Target, a STAS domain-containing protein from the Bacteroidota/Chlorobiota group: MMVSHQNAKAASIQLGTNVLGGADAVEFSTLVRELGDKGVTTLVIDMSNVQIMNSSGLGMLVASLSTMRKFGGTVKFAAVPEKVQTLLTMTHLNSVFQMYPTTQEALDSQ

Starting nanobody binder, with residues numbered sequentially along each chain: QVQLVESGGGLVQPGRSLRLSCAASGYKGEILFVAWYRQAPGKQRELVASIVLDENIGYADSVKGRFTISRDNGKNTVYLQMNSLKPEDTAVYYCNVIEGDYWGQGTQVTVSS

This is the structural model for those sequences.
């Protein structure tokens, strides 16, 4: 996972190829909380490298929204693969997360 | 430790109704992202209904108009009202708290003459 700050209030996290939960979910949740503690209120999840996601991976992304909401912020998705868009639609989460073609477009939509 | 307990399953005749409950304990905060799944013998588990952030409700085509998902925030409980039950609704029903990926043990629903 790679973190990039646009400014004090906006950051992005680029996910790896396999988003399956487990130890990655713990690391991800810690990172999101640290960003919120530092004042980030717009978090962009960059999925350009994602090839595989399961229910545990989806659960960790949903938890990031819950965490950001506690800091008064939100989560946006960028470069969402078709398979992940299908998963979001099947769970009806596609109406909850704003999606953008690129991370920069998501960051610019502040 | 988060525990989800489904209840309200049983054996009923076609055309009757059941109300399933999913009660969460040990969950911090409100249950905002919940789905019901079902699995019939020899079949893959399938999504039945979801409720996310109270306002985003979805249903599988096979249950639209017959099933209603709802939530009681004060009791950390999610419900599935199942009306006009059909034999093809026979399955083990599972509740899933999507955040954190928690699952219950399931409750059996059997619709048979």
């Amino acid at each position: 996972m790679m973190v990039s700050h646009q400014n004090a209030k906006a950051a992005s996290i680029q996910l790896g190829t396999n988003v399956l939960g487990g130890a990655d979910a713990v690391e991800f949740s810690t990172l999101v909380r640290e960003l919120g503690d530092k004042g980030v209120t717009t978090l962009v999840i960059d999925m350009s490298n994602v090839q595989i996601m399961n229910s545990s991976g989806l659960g960790m992304l949903v938890a990031s929204l819950s965490t950001m909401r506690k800091f008064g912020g939100t989560v946006k998705f960028a470069a969402v693969p078709e398979k992940v868009q299908t998963l979001l639609t099947m769970t009806h989460l596609n109406s909850v997360f704003q999606m953008y073609p690129t991370t920069q477009e998501a960051l610019d939509s502040q | 430790q988060v525990q989800l307990v489904e209840s309200g399953g049983g054996l009923v005749q076609p055309g009757r109704s059941l109300r399933l409950s999913c009660a969460a304990s040990g969950y911090k905060g409100e249950i905002l992202f919940v789905a019901w799944y079902r699995q019939a013998p020899g079949k893959q588990r399938e999504l039945v209904a979801s409720i996310v952030l109270d306002e985003n409700i979805g249903y599988a085509d096979s249950v639209k108009g017959r099933f209603t998902i709802s939530r009681d925030n004060g009791k950390n409980t999610v419900y599935l009202q199942m009306n006009s039950l059909k034999p093809e609704d026979t399955a083990v029903y599972y509740c899933n708290v999507i955040e954190g990926d928690y699952w219950g043990q399931g409750t059996q629903v059997t619709v048979s003459s």

All structures and binding outcomes here are computed predictions, not measurements.

## Variant 1

Q: Do the binder's CDR3 swaps E99F and G100N bring a predicted gain in affinity?

A: No, predicted affinity falls sharply, and no reliable pose emerges. Glu99 hydrogen-bonds to target Ser66, which phenylalanine cannot do, while Gly100 only grazes target Gly59. The lost bond or the added bulk could be responsible.

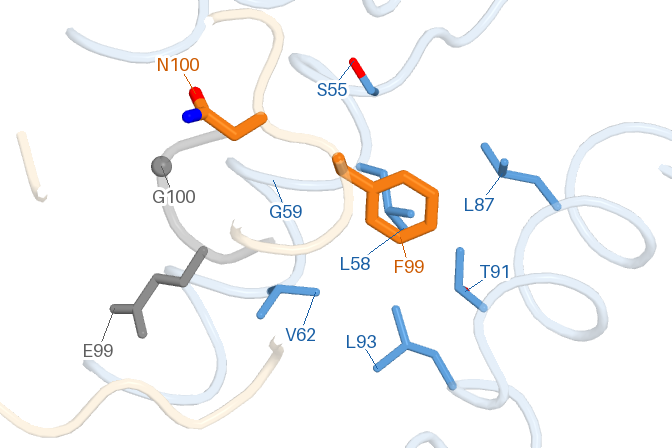
E99F and G100N laid onto the earlier pose near target Gly59 and Val62, with old side chains gray, new ones orange and target residues blue. Dashes in these pictures mark polar contacts in a single prediction; the discussion ignores those that don't recur across predictions.

## Variant 2

Q: Would F33Y, in CDR1, disrupt modelled binding?

A: No, it enhances predicted binding and gives the new working design. Phe33 lies against target Val62, Leu65 and Leu93. In a shifted pose, Tyr33 packs against target Thr91 and Leu93 and hydrogen-bonds to the Thr91 backbone, suggesting that its hydroxyl anchors the ring. Binder Leu32 also gains target Ala63 and Ser66.

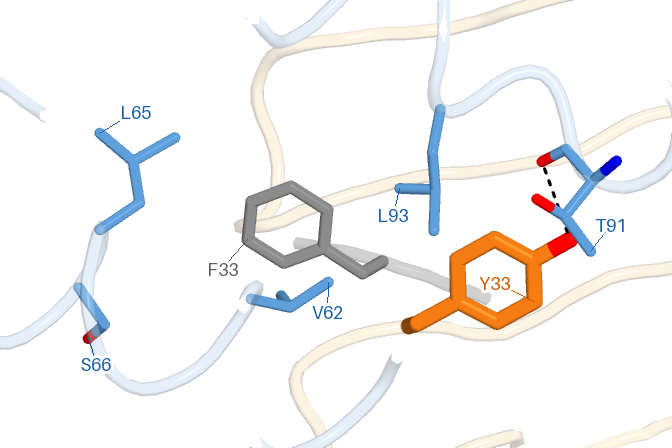
F33Y with target Val62, Leu65, Thr91 and Leu93.

## Variant 3

Q: What is the expected affinity change for L53F, in CDR2?

A: A decrease. Leu53 covers target Val62, Leu65 and Ser66, whereas Phe53 misses Val62, and binder Val52 loses target Leu93. The rigid ring may fit this helix face less well.

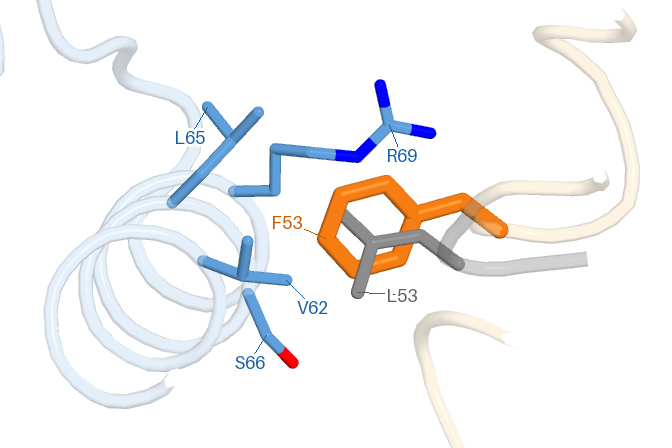
L53F with target Val62, Leu65 and Ser66.

## Variant 4

Q: Are L53Q and I98H together predicted to raise affinity?

A: No, predicted affinity drops steeply, with no dependable pose. Leu53 rests on target Val62, Leu65 and Ser66, and Ile98 on target Ser55, Leu58 and Thr91. Both swaps bring polar groups to partly greasy surfaces, a plausible cost that cannot be divided between them.

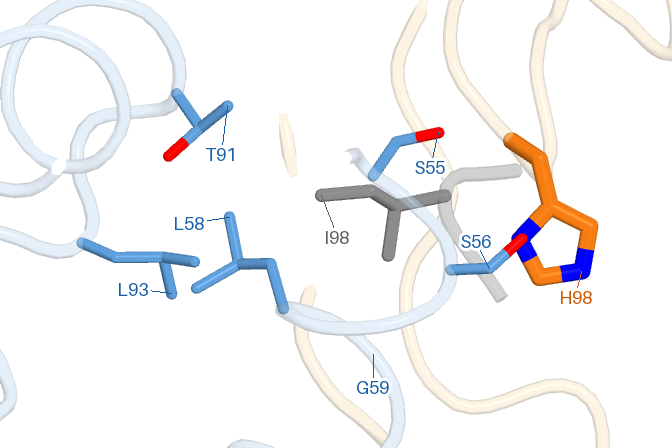
I98H with target Ser55, Leu58 and Thr91.

## Variant 5

Q: Would N56S with I98P disrupt modelled binding?

A: Yes, severely, and the model finds no convincing pose. Serine shortens the side chain that meets target Val96. Proline may bend CDR3 and forfeit Ile98's packing on target Leu58, though neither swap is tested alone.

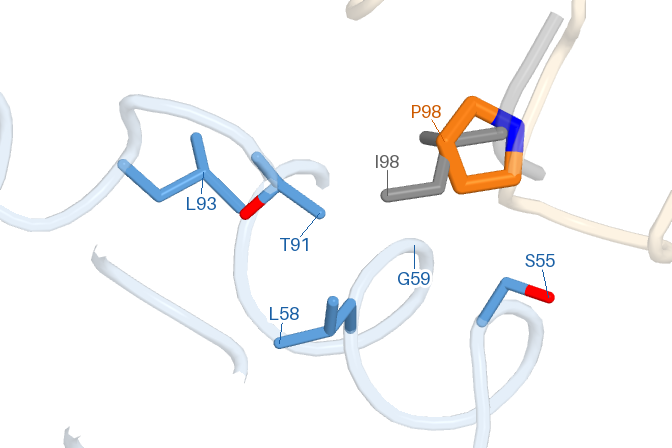
I98P with target Ser55, Leu58 and Thr91.

## Variant 6

Q: How is affinity expected to change with Y59V, in CDR2?

A: It decreases. Both side chains only brush target His92, so the effect seems indirect. Binder Ile57 gains target His92 and Val96, but binder Val52, Leu53 and Asn56 each lose a hydrophobic partner.

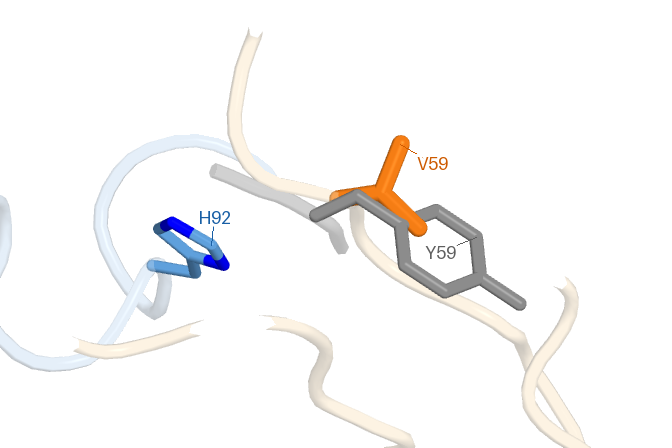
Y59V beside target His92.

## Variant 7

Q: Is I98F predicted to be a gain-of-affinity swap?

A: No, predicted affinity is essentially unchanged, and Ile98 stays. Phe98 keeps target Ser55, Leu58 and Thr91 and adds Gly59 and Leu93. Binder Ser50 loses its hydrogen bond to target His92, perhaps offsetting the wider packing.

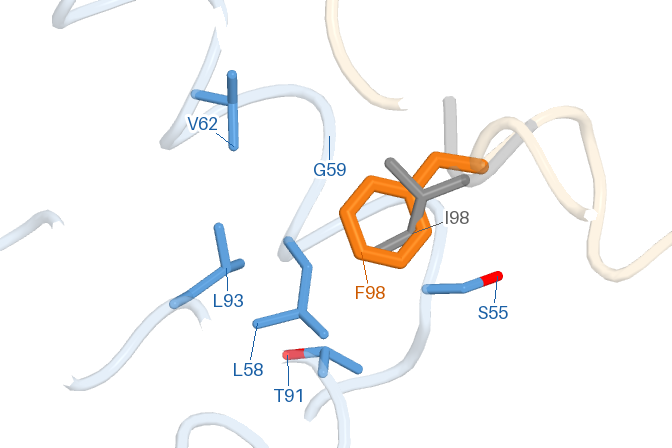
I98F with target Ser55, Leu58, Gly59, Thr91 and Leu93.

## Variant 8

Q: Would S50Y, in CDR2, disrupt modelled binding?

A: Yes, badly. Ser50's hydrogen bond to target His92 gives way to ring packing, and binder framework residue Leu47 loses target Thr91. Tyrosine is probably too bulky here.

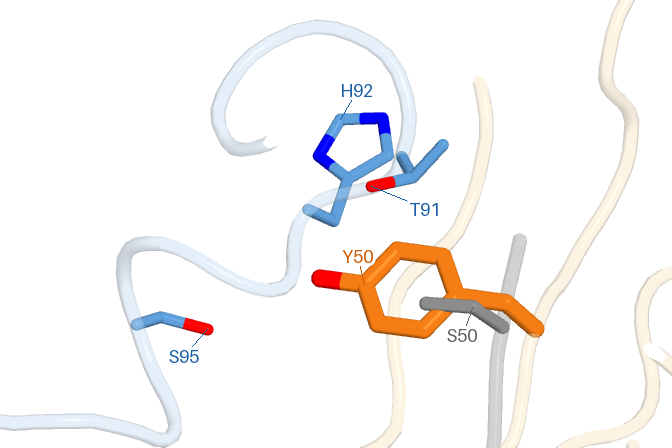
S50Y with target Thr91 and His92.

## Variant 9

Q: What affinity change is expected from I98L with E99Q?

A: None to speak of, so neither is kept. Leu98 retains target Ser55 and Leu58 and trades Thr91 for Gly59. Gln99 touches target Gly59 as Glu99 does, suggesting that the charge is dispensable. A new salt bridge from binder Glu30 to target Lys70 brings no net benefit.

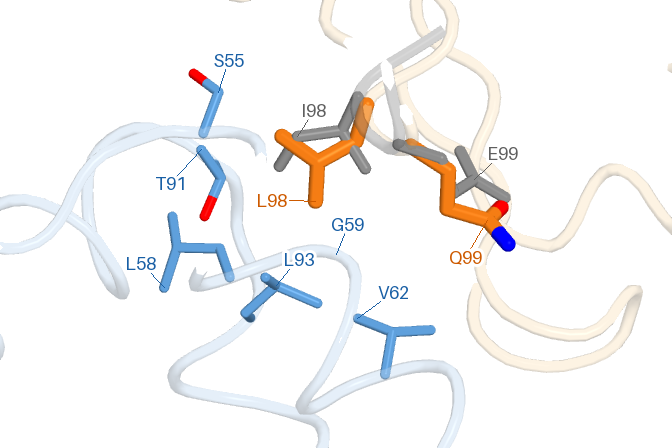
I98L and E99Q with target Ser55, Leu58, Gly59 and Thr91.

## Variant 10

Q: Do L32F and G58L together improve predicted affinity?

A: No, they reduce it greatly. Phe32 keeps Leu32's contacts with target Ala63 and Ser66 but loses Val62. Leu58 presses on target His92, which Gly58 hardly reaches, and binder Ser50's hydrogen bond to His92 disappears. Either swap could be responsible.

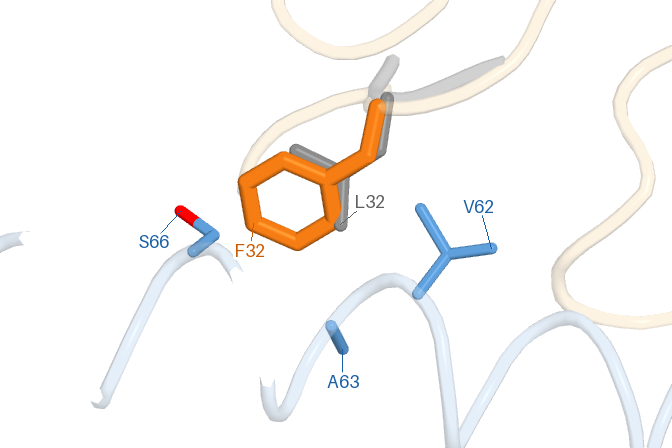
L32F with target Val62, Ala63 and Ser66.

## Variant 11

Q: Would S50T with L53E disrupt modelled binding?

A: No, predicted binding looks undisturbed, and the working design stays. In a shifted pose, Thr50 hydrogen-bonds to the target's Thr91 backbone instead of His92. Glu53 gives up target Val62, Leu65 and Ser66 for Val96 and a salt bridge with Arg69. Binder Tyr33 loses its hydrogen bond, so gains and losses may cancel.

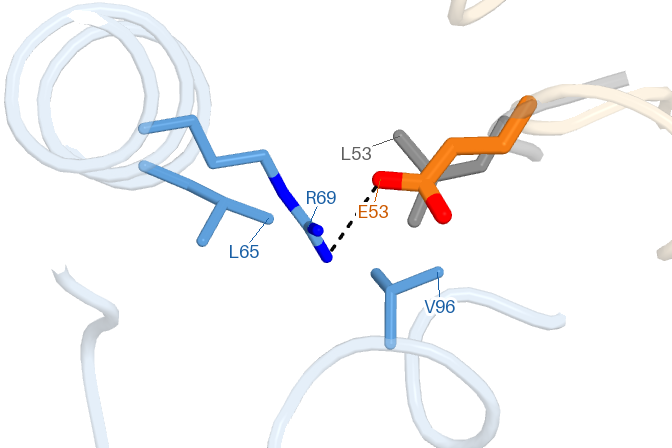
L53E with target Leu65, Arg69 and Val96, the old binder laid onto the new pose.

## Variant 12

Q: What is the expected affinity change for Y59N?

A: A decrease. Asn59, like Tyr59, scarcely meets target His92. As with valine, binder Val52 loses target Leu93 and binder Leu53 loses target Val62, hinting that the tyrosine supports CDR2's shape.

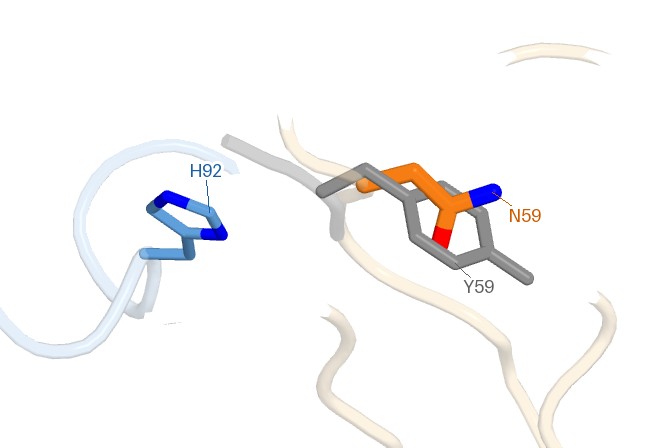
Y59N beside target His92.

## Variant 13

Q: Does I98N raise predicted affinity?

A: No, it lowers it sharply. Asn98 leaves Ile98's place against target Ser55, Leu58 and Thr91 and touches only Val62. Since phenylalanine and leucine are tolerated, this site appears to need a hydrophobic side chain.

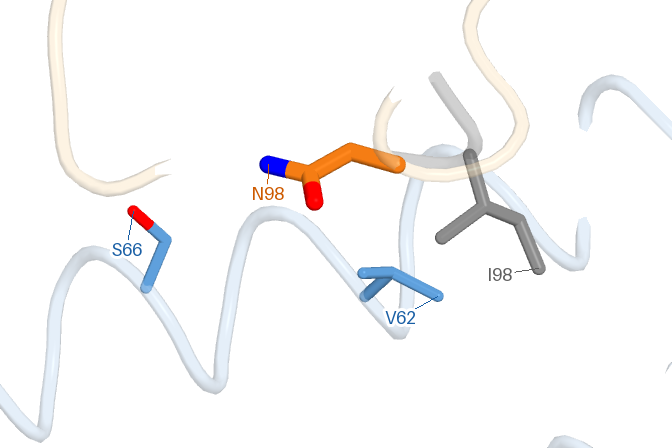
I98N with target Val62 and Ser66, the old binder laid onto the new pose.

## Variant 14

Q: Would L32T with Y33F disrupt modelled binding?

A: Yes, severely. Thr32 only skims target Ser66, losing Leu32's packing there and on Val62 and Ala63. Phe33 cannot hydrogen-bond to target Thr91 and returns to Val62, Leu65 and Leu93 as the pose shifts. Undoing F33Y probably explains part of the loss.

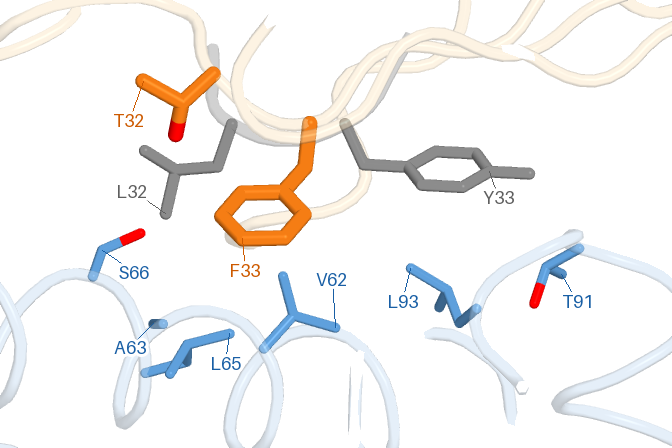
L32T and Y33F with target Val62, Ala63, Ser66, Thr91 and Leu93.

## Variant 15

Q: What affinity change is expected from G58Y with I98L?

A: An increase, and both swaps enter the working design. Tyr58 packs against target His92, which glycine hardly reaches, although binder Ser50 loses its hydrogen bond there. Leu98 again trades target Thr91 for Gly59, and binder Gly100 gains a backbone hydrogen bond to target Ser56. I98L made little difference alongside E99Q, which points to Tyr58 without isolating it.

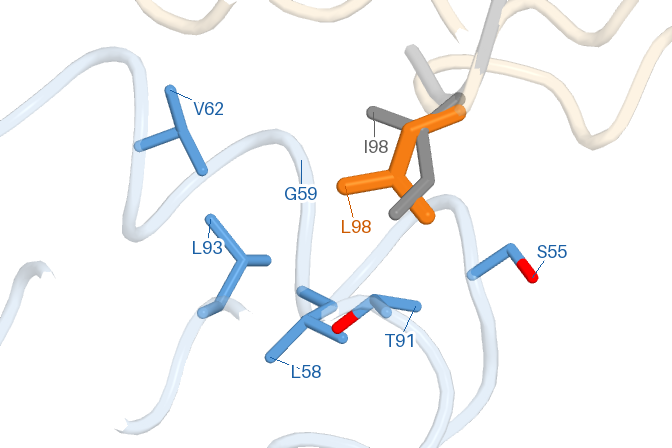
I98L with target Ser55, Leu58, Gly59 and Thr91.

## Variant 16

Q: Do N56W and G100L bring a predicted gain in affinity?

A: Yes, predicted affinity improves, and both are kept. Asn56 touches only target Val96, while Trp56 also spans Leu65 and Arg69. Leu100 packs against target Ser55 and Thr91, and its backbone hydrogen bond moves from Ser56 to Ser55. Binder Tyr37 gains a hydrogen bond to the target's Met90 backbone. Both larger side chains plausibly bury more surface, but their shares are unknown.

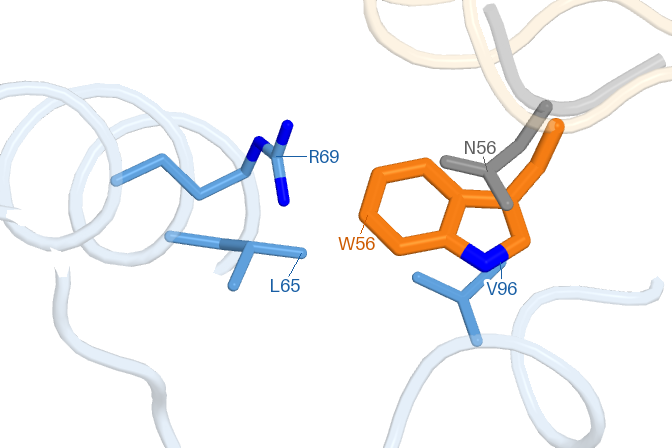
N56W with target Leu65, Arg69 and Val96.

## What the predictions favor

The best design carries F33Y, N56W, G58Y, I98L and G100L, and is predicted to bind far better than the start, with a confidently modelled interface.

Its sequence: QVQLVESGGGLVQPGRSLRLSCAASGYKGEILYVAWYRQAPGKQRELVASIVLDEWIYYADSVKGRFTISRDNGKNTVYLQMNSLKPEDTAVYYCNVLELDYWGQGTQVTVSS

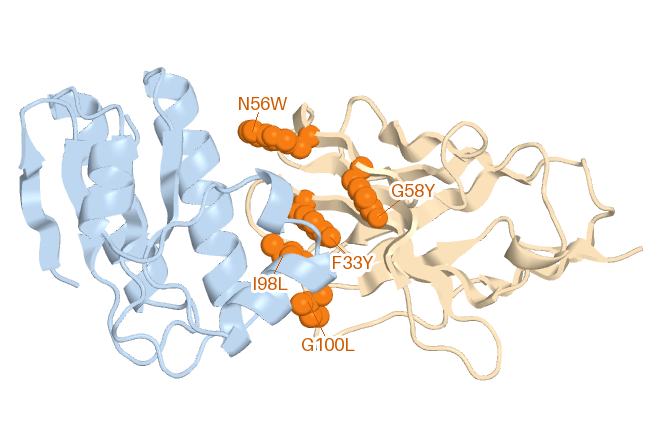
The final complex, target pale blue and binder pale orange, with side chains that differ from the start as orange spheres.

The predictions favor hydrophobic cover for this mostly helical target surface, anchored by hydrogen bonds to its backbone. Binder position 33 prefers tyrosine, which bonds to target Thr91 and packs on Leu93. Position 98 wants a nonpolar side chain against target Leu58, and leucines at 32 and 53 suit the helix running from target Val62 to Ser66.

Larger side chains, tested only in pairs, fit at binder positions 56, 58 and 100: tryptophan over target Leu65, Arg69 and Val96, tyrosine against His92, and leucine against Ser55 and Thr91. Target Arg69 also accepts an acidic partner, finally binder Glu55.

In the binder, the predictions argue against tyrosine at 50, phenylalanine at 53, asparagine at 98, and replacing Tyr59 with valine or asparagine. Histidine or proline at 98 and changes to Leu32 are also suspect, though each fares poorly only alongside another swap.